Researcher: The site on this exosome protein from Candidatus Bathyarchaeota archaeon mixes greasy side chains, charged lysines and exposed strand backbone, all facing one 67-residue minibinder.

The target sequence is: MSFQERNEISPFLIEVSVIAHATENLKKVKKAVLNILPQEDQASASFSIQALKGHHGNPIFMIKTNLKNLSRNFLDFLFKALSTEDKNKLFNEINNHIDKECNLYVRLDKQAAFIGEARIKQEDPIRIRMKFKNWKRSKLLKTLQELLKNEEILRSSFKA

The starting binder is: QEIYEMTVKEFFRLLDWRKENPNSTVEEFMKIREELVQARKAGEVPDDGEKIQISEENLLSHYKQYQ

The predicted pose of the binder on its target:
Amino acid sequence: MSFQERNEISPFLIEVSVIAHATENLKKVKKAVLNILPQEDQASASFSIQALKGHHGNPIFMIKTNLKNLSRNFLDFLFKALSTEDKNKLFNEINNHIDKECNLYVRLDKQAAFIGEARIKQEDPIRIRMKFKNWKRSKLLKTLQELLKNEEILRSSFKA
Amino acid sequence: QEIYEMTVKEFFRLLDWRKENPNSTVEEFMKIREELVQARKAGEVPDDGEKIQISEENLLSHYKQYQ
């Protein structure tokens, strides 16, 4: 995989969503989402909040935002924010995170996000979906794995 | 399908009202929702809550569970 291919990877769509349960503060849940976004995306974030009925009849709230900046900047930010342990887990399990339509799914801990930390968690997550167009799934998978392992690219993103 | 906007406080107050009024009709339920919203818009209560959207289907689903 070439260095040029890594530098040209940009999502077509970035959707961030989260469920707020009836006992949770919507403002705090929105803050948790904002905390795992680059600062420029925080300033321009627009949220929709839909009230739904949970499985047991309780109210739940679906909070969604689509990022306006569709460069690789968010991908670099997210991969840099993950701990070494979480990057290794995502690397090893990447096949389970990319669907046939080339969406990459990452699920983050809501509580960790509220204090500004990106931690992978499967239950009750902040759900990130990044769609990539004009990619073969196998090539996308390999390219994302290289980004997860390439300390040079991640270190350069921190310097910016 | 109709989409309604209200605050989180209005939504939970409406559900509390429904629990206290188990024999109420859909029409009464929807009237209470409107009265709660209009009180806020008229300045009778603070307008400082998070706004939510709820479909008519989901709103009526909540109504029906307290029959």
């Amino acid at each position: 995989m070439s260095f040029q291919e890594r530098n040209e990877i940009s999502p077509f769509l970035i959707e961030v969503s989260v469920i707020a349960h009836a006992t949770e503060n919507l403002k705090k849940v929105k803050k948790a989402v904002l905390n795992i976004l680059p600062q420029e995306d925080q300033a321009s974030a627009s949220f929709s909040i839909q009230a739904l009925k949970g499985h047991h009849g309780n109210p739940i709230f679906m909070i969604k935002t689509n990022l306006k900046n569709l460069s690789r900047n968010f991908l670099d930010f997210l991969f840099k924010a993950l701990s070494t342990e979480d990057k290794n887990k995502l690397f090893n399990e990447i096949n389970n995170h990319i669907d046939k339509e080339c969406n990459l799914y990452v699920r983050l801990d809501k509580q960790a996000a509220f204090i500004g930390e990106a931690r992978i968690k499967q239950e009750d997550p902040i759900r990130i979906r990044m769609k990539f167009k004009n990619w073969k799934r196998s090539k996308l998978l390999k390219t994302l794995q290289e980004l997860l392992k390439n300390e040079e690219i991640l270190r350069s993103s921190f310097k910016a | 399908q109709e989409i309604y906007e209200m605050t989180v406080k209005e939504f939970f107050r409406l559900l509390d009202w429904r629990k206290e009024n188990p024999n109420s009709t859909v029409e009464e339920f929807m009237k209470i929702r409107e009265e709660l919203v209009q009180a806020r818009k008229a300045g009778e209560v603070p307008d400082d809550g998070e706004k939510i959207q709820i479909s008519e289907e989901n709103l009526l689903s909540h109504y029906k569970q307290y029959q």

Modeller: Every structure here, and every gain or loss, is a computed estimate rather than a measurement. Each mutant is compared with the parent sequence, meaning the best design so far.

Researcher: Is I52Y predicted to help or hinder binding?

Modeller: It is a large hindrance. The binder's I52, on its second strand, rests against target I49 and F61. The mutant has no reliable placement, so perhaps tyrosine is too bulky for that greasy patch.

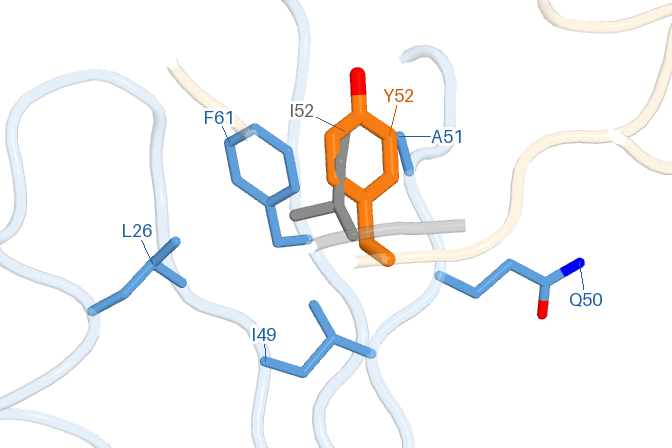
I52Y beside target I49 and F61, with the old side chain gray, the new one orange and target residues blue. These views use one predicted model apiece and draw its polar contacts as dashes; the text goes by what most predictions agree on, which may be fewer bonds.

Researcher: In the model, does F12W tighten or loosen the complex?

Modeller: It loosens it. F12, in the binder's first helix, lies against target P59 and F61. Tryptophan leaves the docking uncertain, possibly because its double ring needs more room.

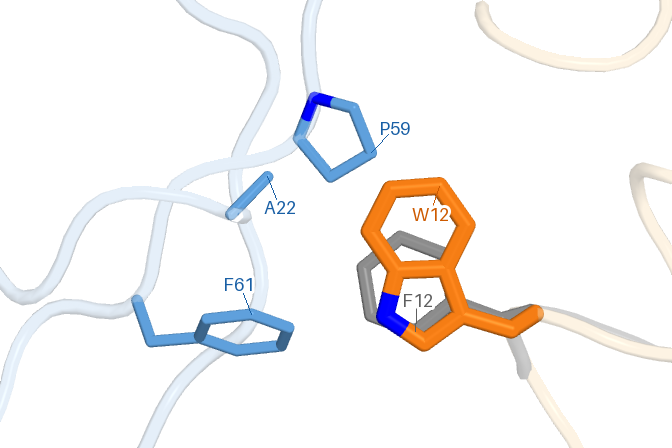
F12W overlaid on the parent's pose, near target A22, P59 and F61.

Researcher: Is I54F a predicted downgrade?

Modeller: Yes, a steep one. The binder's strand residue I54 touches target A51, and with phenylalanine no dependable complex emerges. A rigid ring may fit poorly over so small a neighbour.

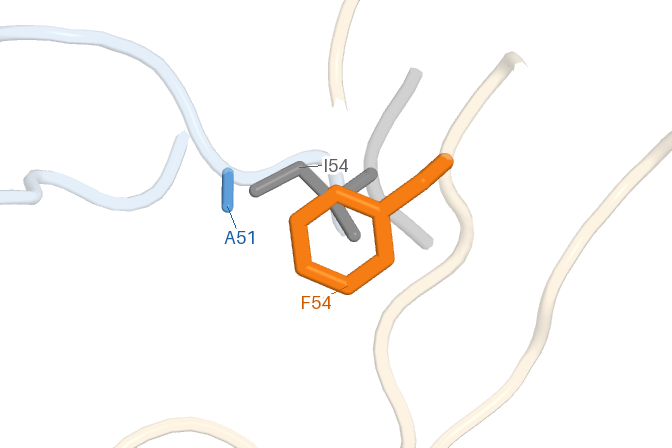
I54F beside target A51.

Researcher: Computed verdict on E50A?

Modeller: Detrimental. E50, in a binder loop, leans on target L26 and forms a salt bridge with target K30. Alanine offers neither the reach nor the charge, and the binding mode becomes uncertain.

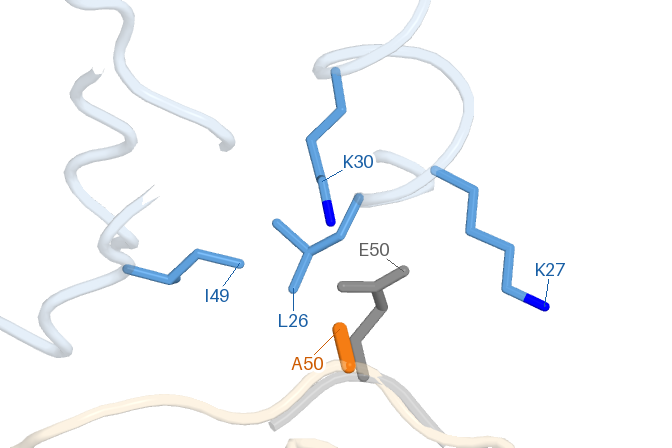
E50A near target L26, K27 and K30.

Researcher: Is the F11I mutant expected to be a poorer binder?

Modeller: Yes, much poorer. F11, in the binder's first helix, covers target P59 and F61, and the mutant finds no convincing position. Isoleucine is also greasy, so the flat aromatic face probably matters.

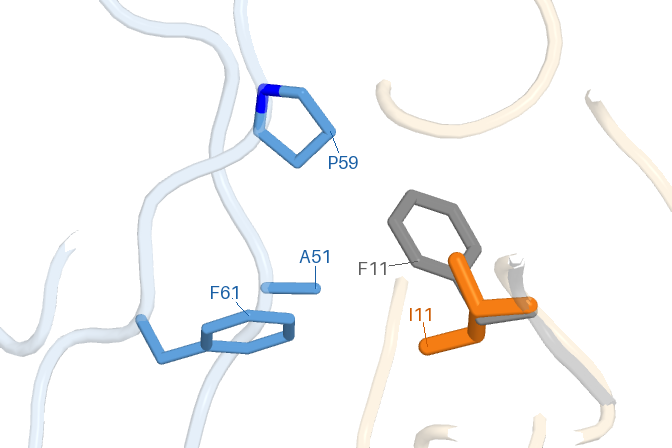
F11I overlaid on the parent's pose, near target A51, P59 and F61.

Researcher: With F11R, I54L and N58Q together, does predicted binding go down?

Modeller: Yes, sharply, with no trustworthy pose. The edits alter the binder's contacts with target P59 and F61, A51, and L52, respectively. Arginine's charge may suit a nonpolar patch badly, but the three effects cannot be separated.

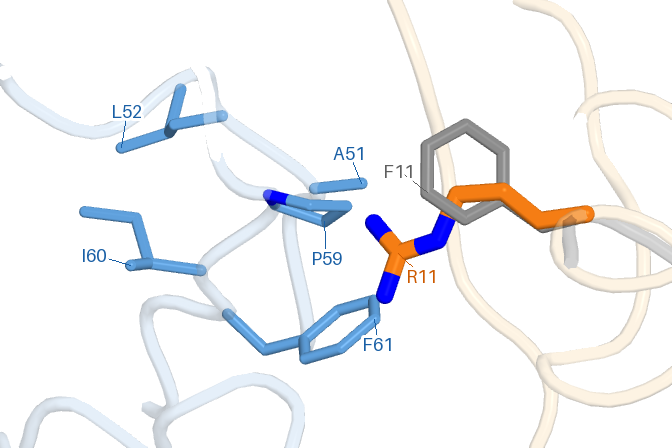
F11R overlaid on the parent's pose, near target A51, P59 and F61.

Researcher: Does V8A come out as a help or a hindrance in the model?

Modeller: A help, and it joins the parent sequence. Both valine and alanine, in the binder's first helix, only graze target L26, so the contacts don't explain the gain. Alanine's preference for helices might contribute.

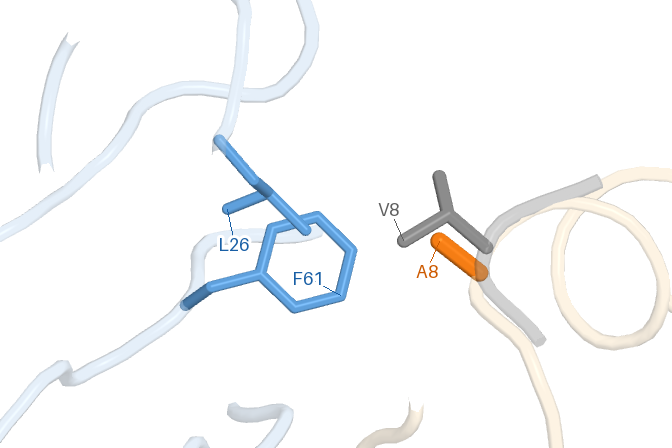
V8A near target L26 and F61.

Researcher: Do Q53T and N58I together tighten or loosen the modelled complex?

Modeller: They tighten it, and both are kept. The binder's T53 retains the backbone hydrogen bonds pairing its strand with target I49 and A51, and adds another to the I49 backbone. In the third helix, I58 meets target L52 as asparagine did, but offers that leucine a nonpolar partner. Either edit could account for the gain.

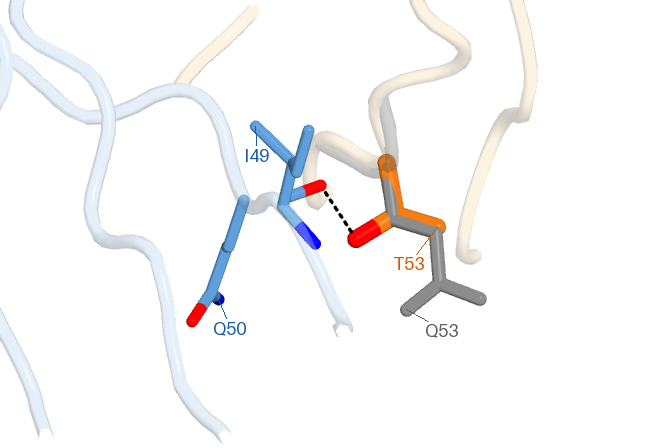
Q53T beside target I49 and Q50.

Researcher: Should I52M with T53F count as a computed downgrade?

Modeller: Yes, a downgrade. The binder's M52 reaches target A51 as well as I49 and F61, while F53 keeps the strand pairing but loses threonine's extra bond. Binder S61 and Q65 gain hydrogen bonds to target K53, though Q65 stops packing against it. The added contacts bring no net benefit, perhaps because the outgoing β-branched residues suit a strand better.

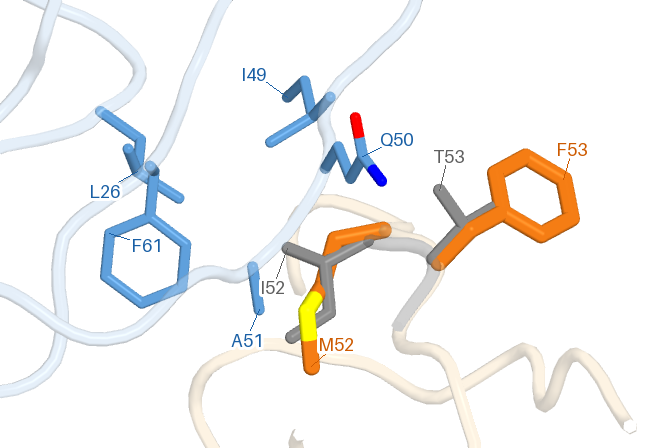
I52M and T53F near target I49, A51 and F61.

Researcher: Predicted verdict on I58Y?

Modeller: Strongly detrimental. The binder's I58 sits against target L52, and tyrosine leaves no credible docking. Its long ring may crowd that spot.

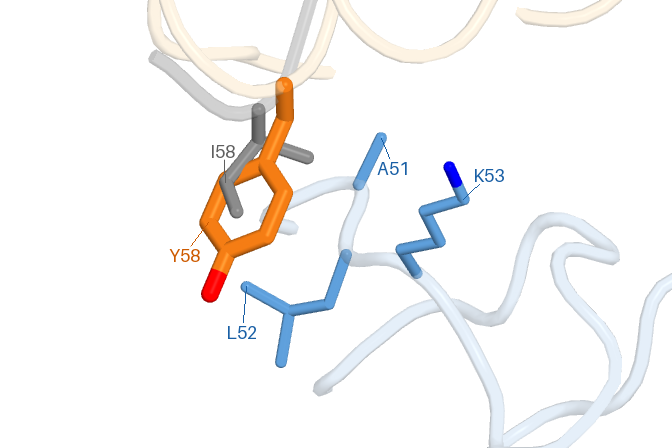
I58Y near target A51, L52 and K53.

Researcher: Is the mutant with E50Q and I58V a poorer binder in the model?

Modeller: Yes, far poorer, and its placement is unresolved. Glutamine lacks the charge for a salt bridge with target K30, and valine offers target L52 less surface. Either loss could be responsible.

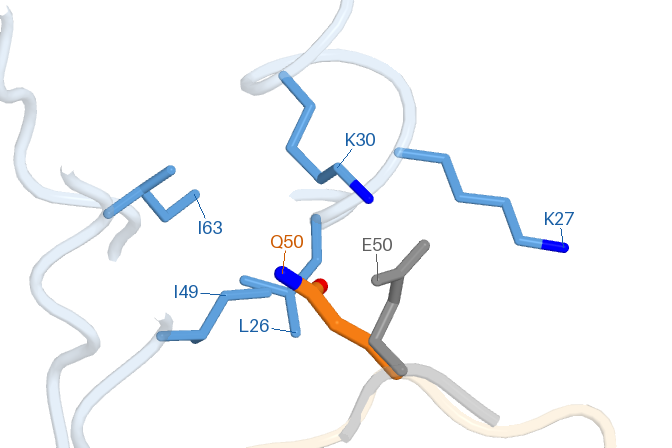
E50Q overlaid on the parent's pose, near target L26, K27 and K30.

Researcher: With E50A on the current parent sequence, does expected binding drop?

Modeller: Yes, it drops. This time there is a pose to read: the binder's A50 merely brushes target I49, and the L26 contact and K30 salt bridge are gone. Binder Q65 also stops packing against target K53. Glutamate's length and charge may both be useful.

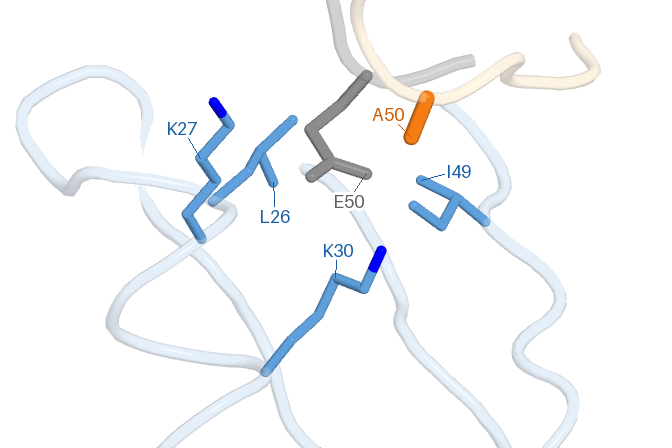
E50A near target L26, K30 and I49.

Researcher: Are A8Y, I58D and S61Q together a predicted help or hindrance?

Modeller: A major hindrance, with no settled complex. The binder's A8 only skims target L26 and F61, and its S61 skims target K53. Both grow larger, while aspartate replaces the greasy partner of target L52. Crowding and misplaced charge are both plausible causes.

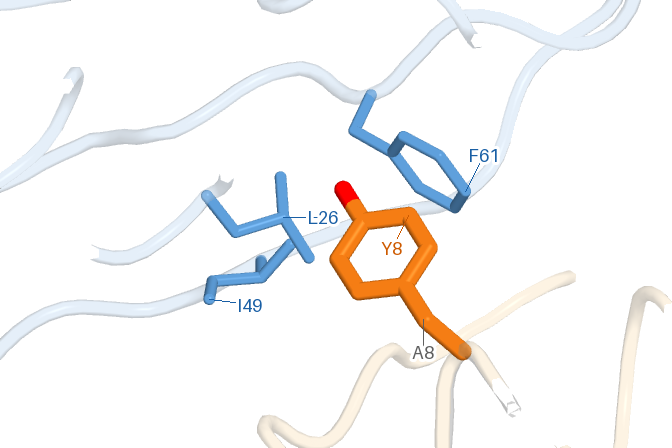
A8Y overlaid on the parent's pose, near target L26, I49 and F61.

Researcher: Does A8N with F12W tighten or loosen the computed complex?

Modeller: It loosens it greatly, leaving the orientation in doubt. Asparagine puts a polar group near target L26 and F61, and tryptophan enlarges the ring facing target P59 and F61. F12W is unfavourable alone, so asparagine's share is unclear.

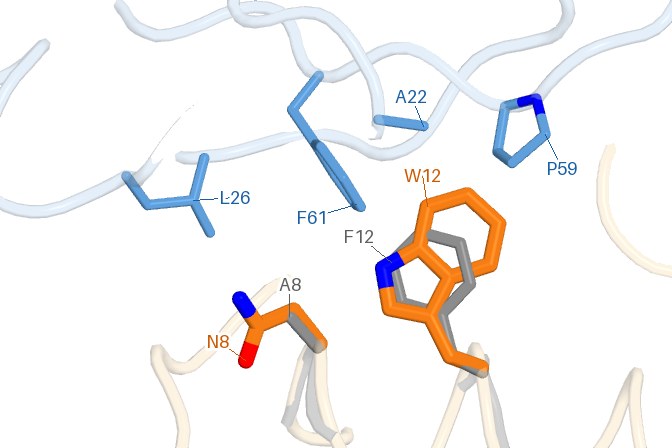
F12W and A8N overlaid on the parent's pose, near target A22, L26, P59 and F61.

Researcher: Is F12W with Q65R a downgrade in the predictions?

Modeller: Yes, a severe one, without a reliable pose. Q65, in the binder's third helix, touches target K53 and G57 and hydrogen-bonds to the G57 backbone. Arginine might be repelled by that lysine, but tryptophan's presence prevents a separate judgement.

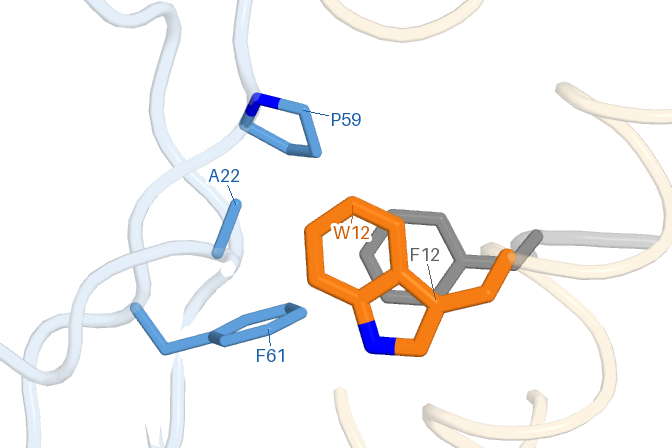
F12W near target A22, P59 and F61.

Researcher: Modelled verdict on H62F?

Modeller: Beneficial, and it enters the parent sequence. In the binder's third helix, histidine touches target K53 and P59 and hydrogen-bonds to the target's L52 backbone. Phenylalanine gives up that bond but lies across target L52, K53, N58 and P59. Binder S61 and Q65 gain hydrogen bonds to target K53, although Q65 loses its packing there. Broader nonpolar coverage seems to outweigh the losses.

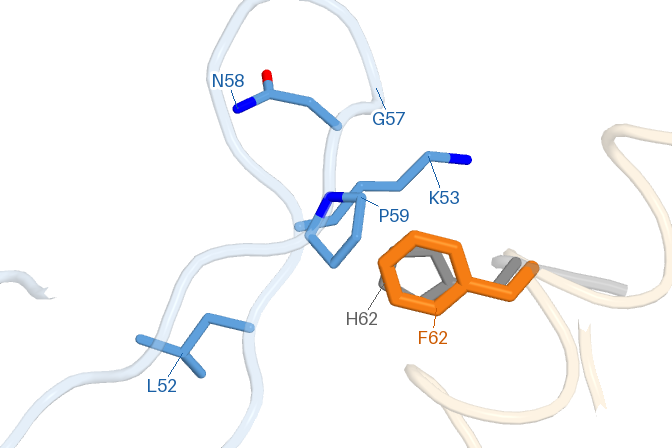
H62F among target L52, K53, N58 and P59.

Researcher: Is the mutant with F12M, V26R and K51H predicted to be a poorer binder?

Modeller: No, a better one, and all three edits are kept. The binder's F12 touches target A22, P59 and F61, whereas M12 touches only P59. Meanwhile binder A8 settles against target F61, F11 gains target A51, and L15 reaches target P59, though T53 loses its extra bond. Flexible methionine may let the first helix seat differently. Binder position 26 makes no lasting target contact and position 51 only grazes target I49, before and after, but neither edit can be ruled out as a contributor.

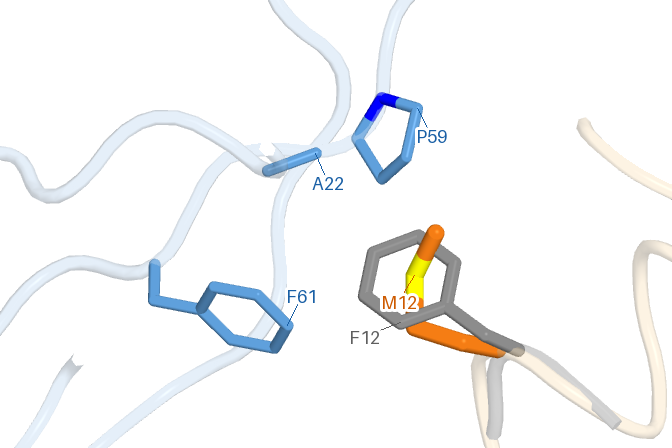
F12M near target A22, P59 and F61.

Researcher: Which design is best overall?

Modeller: That last mutant, carrying V8A, F12M, V26R, K51H, Q53T, N58I and H62F. It is predicted to bind far better than the start, with a confidently modelled interface.

Its sequence is: QEIYEMTAKEFMRLLDWRKENPNSTREEFMKIREELVQARKAGEVPDDGEHITISEEILLSFYKQYQ

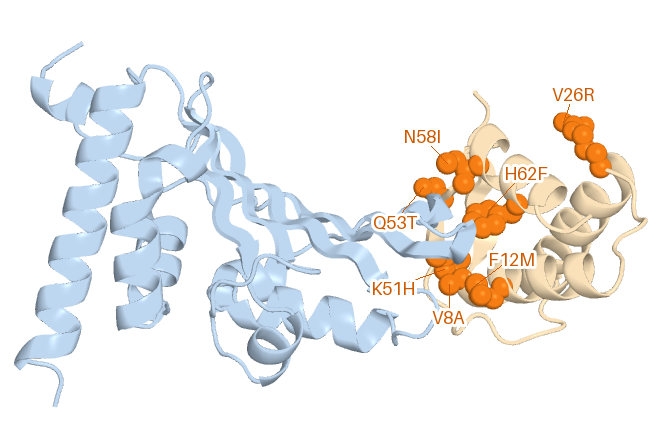
The final complex, with the target pale blue, the binder pale orange and side chains that differ from the start as orange spheres.

Researcher: What does this target want from a binder?

Modeller: The predictions favor a strand paired through binder position 53 with the backbone of target I49 and A51, flanked by isoleucines at 52 and 54. They favor covering target P59 and F61 from the first helix, with aromatic F11 and small A8, supported by M12 and L15. Binder E50 supplies a long acidic side chain for target K30. On the third helix, nonpolar I58 and F62 cover target L52, while polar S61 and Q65 hydrogen-bond to target K53. The support for M12, T53 and I58 comes from combined edits.

The predictions argue against removing the charge at binder position 50, replacing the ring at 11, or introducing tryptophan at 12, tyrosine at 52 or 58, or phenylalanine at 54. Of the positions where a new aromatic ring is tried alone, only 62 benefits, and histidine already puts a ring there.